User: An arginine juts from a helix on my target, facing a pair of glutamates on my 82-residue minibinder. The target is a (2Fe-2S) ferredoxin domain-containing protein from Granulibacter bethesdensis.

Target sequence: MADTPIKSVSTPWHDVLLICAKCNKKLKKRGFGKNARDSLSTALKNGLRQLGLRRTIRVAETGCFGVCPKKAICALRTGMAETILVIPAKTETVAILGRMELLPVPCVLPDEQD

Starting binder: SGEFDRLFRELLNARPSEIQYLTYHFAFQMPDTEETVAGFESVLAKMKAEAGDTPKGQEIIRVLEYMIANKKEIVAEEAAAN

Backbone model:
């Protein structure tokens, strides 16, 4: 009985976006999305849906990262966990997803030519 | 409709690295409705007609098709939920 085995369950997740719950509460779960009325969690979930990534990229809240910024939320993508993003309120959702490298892979065309 | 005409021109003038950002910046501002899908499909059709023979135009078309497909799924899901 004391040695119940650790089991596993498969998920489709490639990565997780972790949002500091304390920062989110300080912003009253607002400051993002259209007209800054959404929580960061809601804005990211909506953006991931439109990118076709909602099934494979999970959004979750987590404990404090210890950064404690003003008028901003700490978040990170677990595949890039060496970097905590300090995301100011009112940052556009597309910009946040771009910093997390979640916009679809761009074409190989150069922006300028020699 | 004026907003979609602006999107068309902005995409034609964008650098290739800006195409996804501009497309999704615009898409995130629009409601998930059949009217919005129709607007994007009009931009797609015009892009195919006017720029479909260029590598840049083909990249714009690829990005639009993927985004439109996702938006259509959202619209269908919300219709089924109601």
């Amino acid at each position: 009985m004391a040695d119940t085995p650790i089991k596993s369950v498969s998920t489709p997740w490639h990565d997780v976006l972790l949002i500091c719950a304390k920062c989110n509460k300080k912003l009253k779960k607002r400051g993002f999305g259209k007209n800054a009325r959404d929580s960061l969690s809601t804005a990211l979930k909506n953006g991931l849906r439109q990118l076709g990534l909602r099934r494979t990229i999970r959004v979750a809240e987590t404990g404090c990262f210890g950064v404690c910024p003003k008028k901003a939320i700490c978040a990170l993508r677990t595949g890039m966990a060496e970097t905590i993003l300090v995301i100011p309120a009112k940052t556009e959702t597309v910009a946040i997803l771009g910093r997390m490298e979640l916009l679809p892979v761009p074409c190989v065309l150069p922006d300028e030519q020699d | 409709s004026g907003e979609f005409d602006r999107l068309f021109r902005e995409l034609l003038n964008a650098r290739p690295s800006e195409i996804q950002y501009l497309t999704y910046h615009f898409a995130f501002q629009m409601p998930d409705t059949e009217e919005t899908v129709a607007g994007f499909e009009s931009v797609l059709a015009k892009m195919k007609a006017e720029a479909g023979d260029t590598p840049k135009g083909q990249e714009i078309i690829r990005v639009l098709e993927y985004m439109i497909a996702n938006k259509k799924e959202i619209v269908a899901e919300e219709a089924a939920a109601n």

How do they meet?

Model: That arginine is target R49. Binder helices 2 and 4 lie against its helix, a second helix around V94, and a loop running from L103 to D111. The structures here are models, and every binding effect is predicted from them rather than measured.

User: The first step is Y66G/I74Y. Binder Y66 hydrogen-bonds to the backbone of target L51 and rests on P104, while binder I74 lies against target R49 and Q50.

Model: The pair ranks lower than the start, which remains the working design. G66 makes no lasting contact, and Y74 keeps R49 but loses Q50. Removing the ring at 66 probably leaves a gap, though either swap could be responsible.

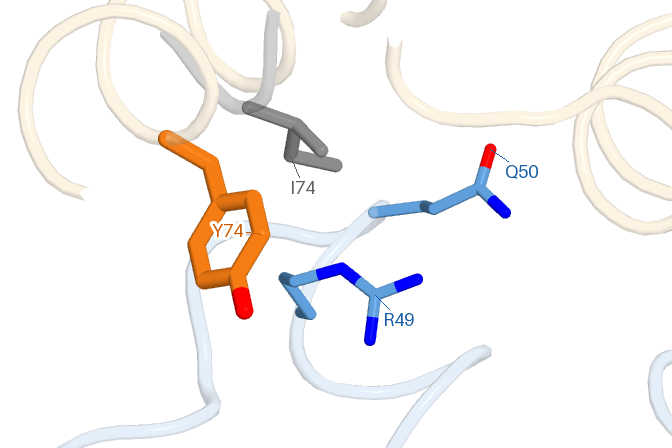
I74Y beside target R49 and Q50, with the old side chain gray, the new one orange and target residues blue. These views use one predicted model apiece and draw its polar contacts as dashes; the text counts only contacts that most of the models share.

User: What about Y66D/E77V? It replaces the same tyrosine, along with a glutamate that forms a salt bridge to target R49.

Model: The predicted effect is negative, so both are dropped. Neither new residue holds steadily to the target, although binder D32 picks up a bridge to R49. Both steps that remove Y66 suggest its ring is useful, but neither isolates it.

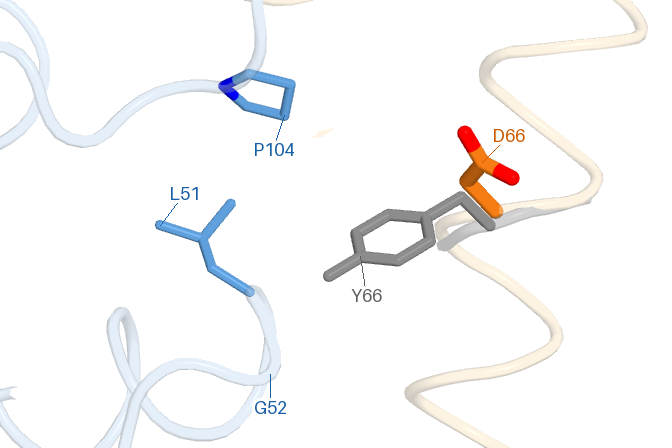
Y66D with target L51, G52 and P104.

User: Next is Q20M/Q29N, in helix 2. Q20 sits against target P104, and Q29 only grazes target K34 and E92.

Model: The ranking hardly moves, and the start stays. M20 reaches target P106 as well as P104, and N29 hydrogen-bonds to E92. Those additions bring no net predicted gain.

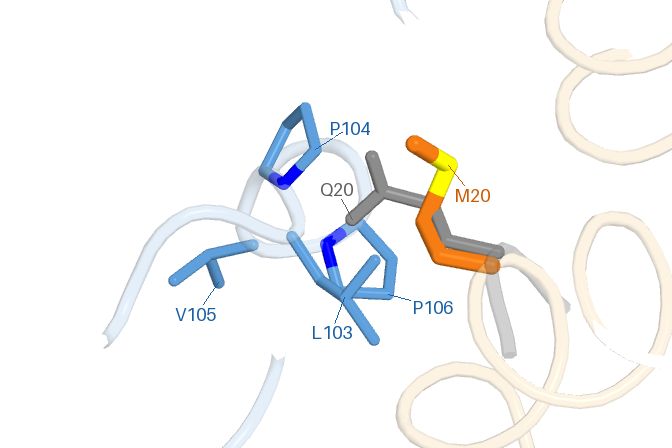
Q20M by target L103, P104, V105 and P106.

User: And S17Y? The serine hydrogen-bonds to target D111 through both its side chain and its backbone.

Model: It is predicted to be harmless, with no gain to carry forward. Y17 gives up those bonds and just brushes target P106, while binder R15 loses touch with D111. This end of the interface may contribute less than its hydrogen bonds suggest.

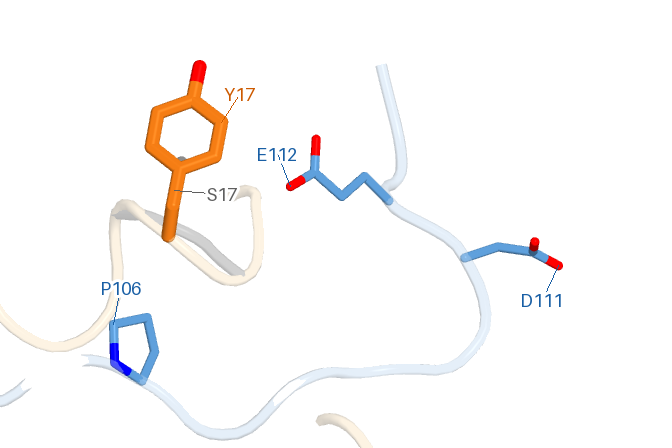
S17Y near target P106, D111 and E112.

User: F28M changes a ring nestled among target G47, Q50, L51, T93, V94 and L97. How does that fare?

Model: It ranks higher and becomes the working design. M28 keeps those neighbors except L97. Elsewhere, binder Q29 settles against target K34, and binder D32 hydrogen-bonds to target Q50. Methionine is greasy but flexible, so it may fit between the two target helices more comfortably than a rigid ring.

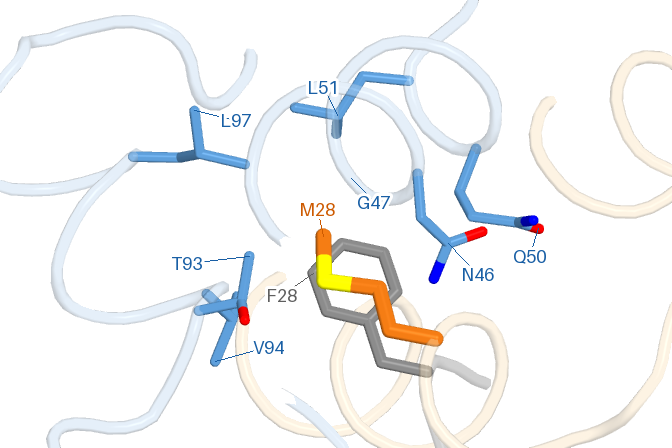
F28M among target N46, G47, Q50, L51, T93, V94 and L97.

User: With M28 in place, what does K71N do? The lysine, on helix 4, hydrogen-bonds to target Q50.

Model: That swap is predicted to be harmful, so K71 stays. N71 still bonds to Q50, and binder Q29 slips off target K34. The contacts don't clearly explain the drop, though a shorter, uncharged side chain may serve this position less well.

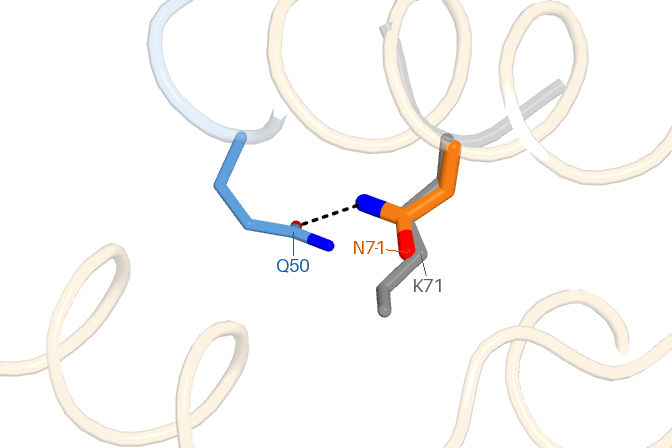
K71N next to target Q50.

User: Then M28E, where the methionine touches target G47, Q50, L51, T93 and V94?

Model: The predicted effect is strongly negative, and methionine is kept. E28 hydrogen-bonds to T93 and leans on it, but the other contacts vanish, and binder H25 loses target V94. A carboxylate is costly to take out of water, and this largely nonpolar hollow probably offers little in return.

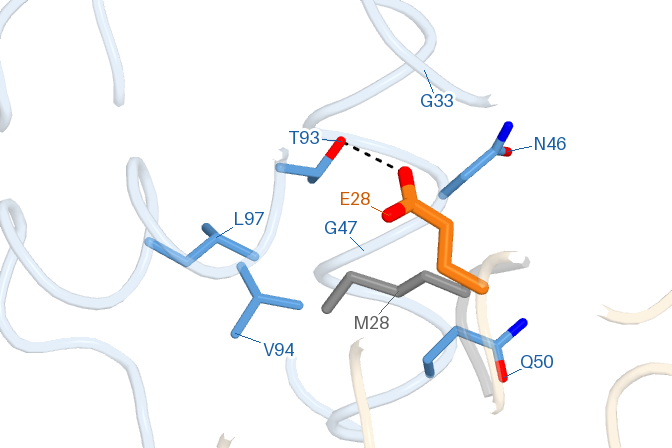
E28 replacing M28, with target G33, N46, G47, Q50, T93, V94 and L97.

User: K71R returns to the lysine that bonds to target Q50. What happens?

Model: It ranks about level, leaving the working design unchanged. R71 keeps the hydrogen bond and also lies against Q50. Taken with the asparagine result, this suggests that length or positive charge matters here. Binder Q29 loses target K34 in this model too, so that loss alone is unlikely to explain the drop with N71.

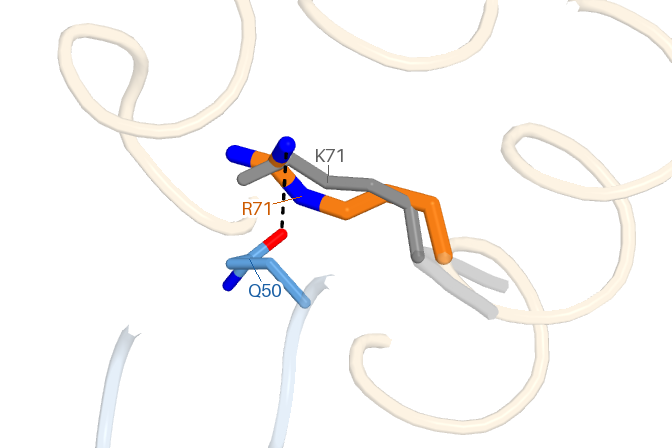
K71R next to target Q50.

User: How about Y24R? In the working design, that tyrosine rests on target Q50, L51 and P104.

Model: It ranks far lower and is discarded. The prediction cannot place this binder reliably, so there are no new contacts to describe. Leucine and proline offer a nonpolar surface, which plausibly suits an aromatic ring much better than a charged guanidinium group.

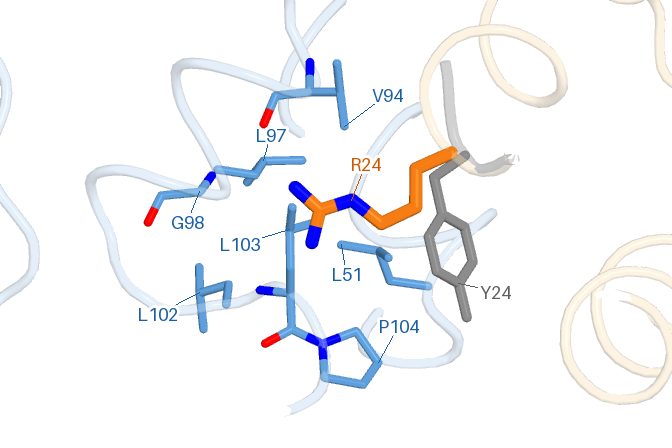
Y24R laid onto the earlier design's pose, with target L51, V94, L97, G98, L102, L103 and P104.

User: And I74K, at the isoleucine lying against target R49 and Q50?

Model: This is predicted to be very harmful, so I74 remains. No trustworthy arrangement of the complex emerges. One possible reason is that lysine brings a positive charge next to R49 while removing a compact nonpolar surface from the arginine's stem.

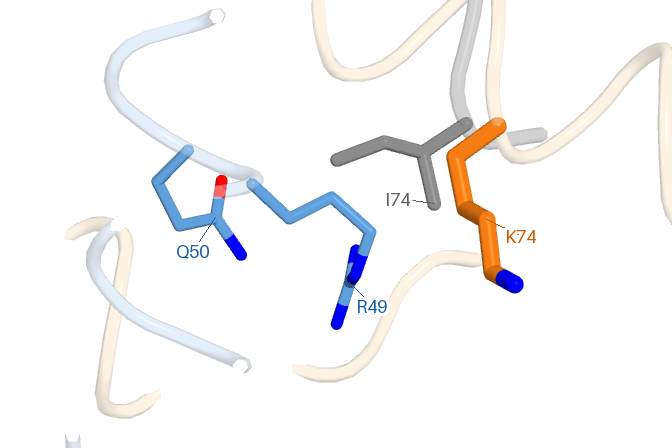
I74K beside target R49 and Q50.

User: The next step is R15K/Y24F. Binder R15 touches target D111, and binder Y24 sits on target Q50, L51 and P104.

Model: Together their predicted effect is positive, and both enter the working design alongside M28. K15 still touches D111, while F24 keeps the tyrosine's partners and adds V105. Along the target loop, binder P16 gains C107, Q20 gains L103 and E59 gains L109. Shedding the hydroxyl may let the ring sit more snugly on nonpolar residues, but the credit cannot be divided between the swaps.

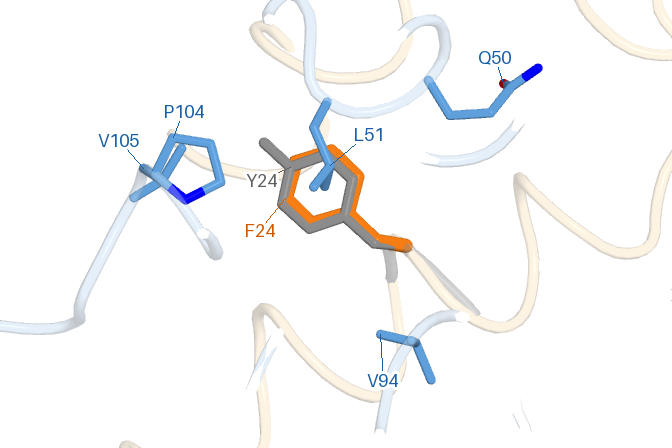
Y24F with target Q50, L51, V94, P104 and V105.

User: What does V63I do on that background? The valine touches target V105.

Model: The predicted effect is neutral, so valine stays. I63 keeps V105 and extends to target C107. There seems to be room for the extra carbon, but little reward for it.

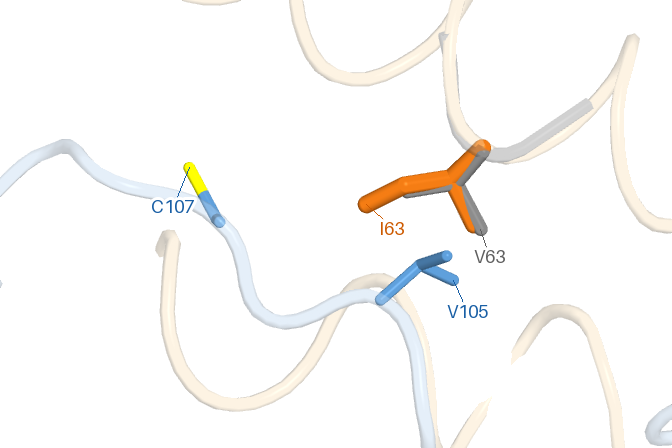
V63I by target V105 and C107.

User: Now Q20V. At this point the glutamine lies against target L103 and V105 and hydrogen-bonds to the V105 backbone.

Model: It ranks about the same and is not adopted. V20 touches only target P104, and binder F24 loses target V105. The glutamine's hydrogen bond appears dispensable, perhaps because a small nonpolar group also suits this proline-rich stretch.

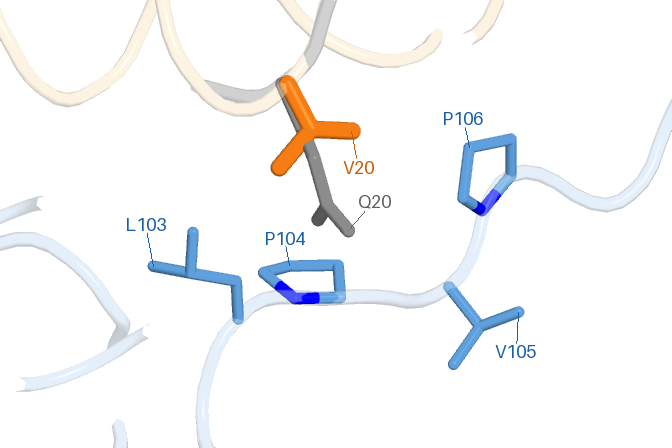
Q20V by target L103, P104, V105 and P106.

User: What of D32N? That aspartate, in a binder loop, hydrogen-bonds to target Q50.

Model: The swap is predicted to be harmless but no improvement, so D32 is retained. N32 makes a hydrogen bond to the same glutamine. Asparagine has nearly the same shape, which suggests the negative charge is optional.

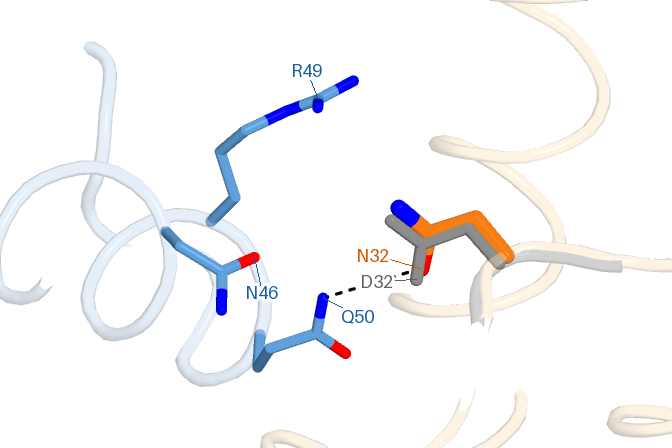
D32N near target N46, R49 and Q50.

User: And Q20F, again replacing the glutamine on target L103 and V105?

Model: This one ranks much lower, and Q20 stays. F20 lies on target P104 and P106, while binder F24 loses P104, P16 loses C107 and K15 loses D111. Since valine is tolerated, as is methionine in its paired step, nonpolar character is unlikely to be the trouble. A broad, rigid ring may crowd F24 and unsettle the fit along the loop.

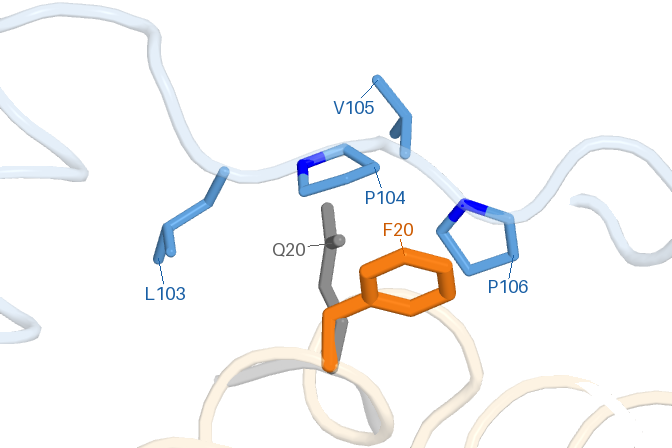
Q20F by target L103, P104, V105 and P106.

User: What happens with D32L, at the aspartate bonded to target Q50?

Model: Its predicted effect is negative, so the working design stands. L32 only skims target R49 and Q50, and binder I74 loses its contact with Q50. Leucine's side chain cannot hydrogen-bond, whereas aspartate and asparagine both can, so this position probably needs a polar tip.

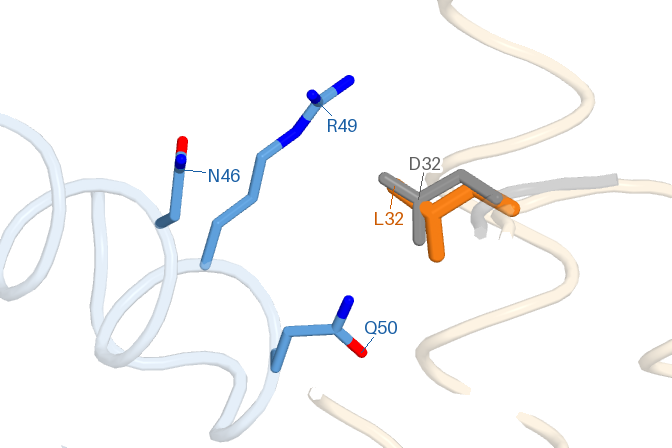
D32L near target N46, R49 and Q50.

User: Which design comes out on top, and what does this target want from a binder?

Model: The best carries R15K/Y24F/F28M. It ranks far higher than the start, and its interface is predicted with confidence.

Final binder: SGEFDRLFRELLNAKPSEIQYLTFHFAMQMPDTEETVAGFESVLAKMKAEAGDTPKGQEIIRVLEYMIANKKEIVAEEAAAN

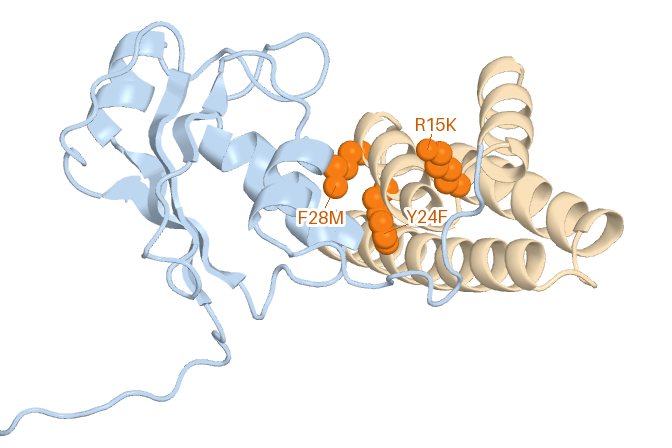
The whole final complex, with the target pale blue, the binder pale orange and the side chains that differ from the start shown as orange spheres.

The predictions favor a nonpolar center on binder helix 2. Position 28 does best with flexible methionine between target L51 and V94, and position 24 suits an aromatic ring over target L51 and P104. The charged residues tried at these positions rank far lower. On helix 4, Y66 covers the same leucine and proline and looks worth keeping, although it is only ever changed in pairs.

Around target R49 and Q50, the predictions favor compact, nonpolar isoleucine at binder 74, long, basic lysine or arginine at 71, and aspartate or asparagine at 32. Binder E77 and E78 form salt bridges to R49, but their individual worth is untested.

The target loop is more forgiving, accepting tyrosine at binder 17, valine at 20 and isoleucine at 63 without predicted gain. Besides charge in the center, the swaps to avoid are phenylalanine at 20, leucine at 32, asparagine at 71 and lysine at 74, beside the target's arginine.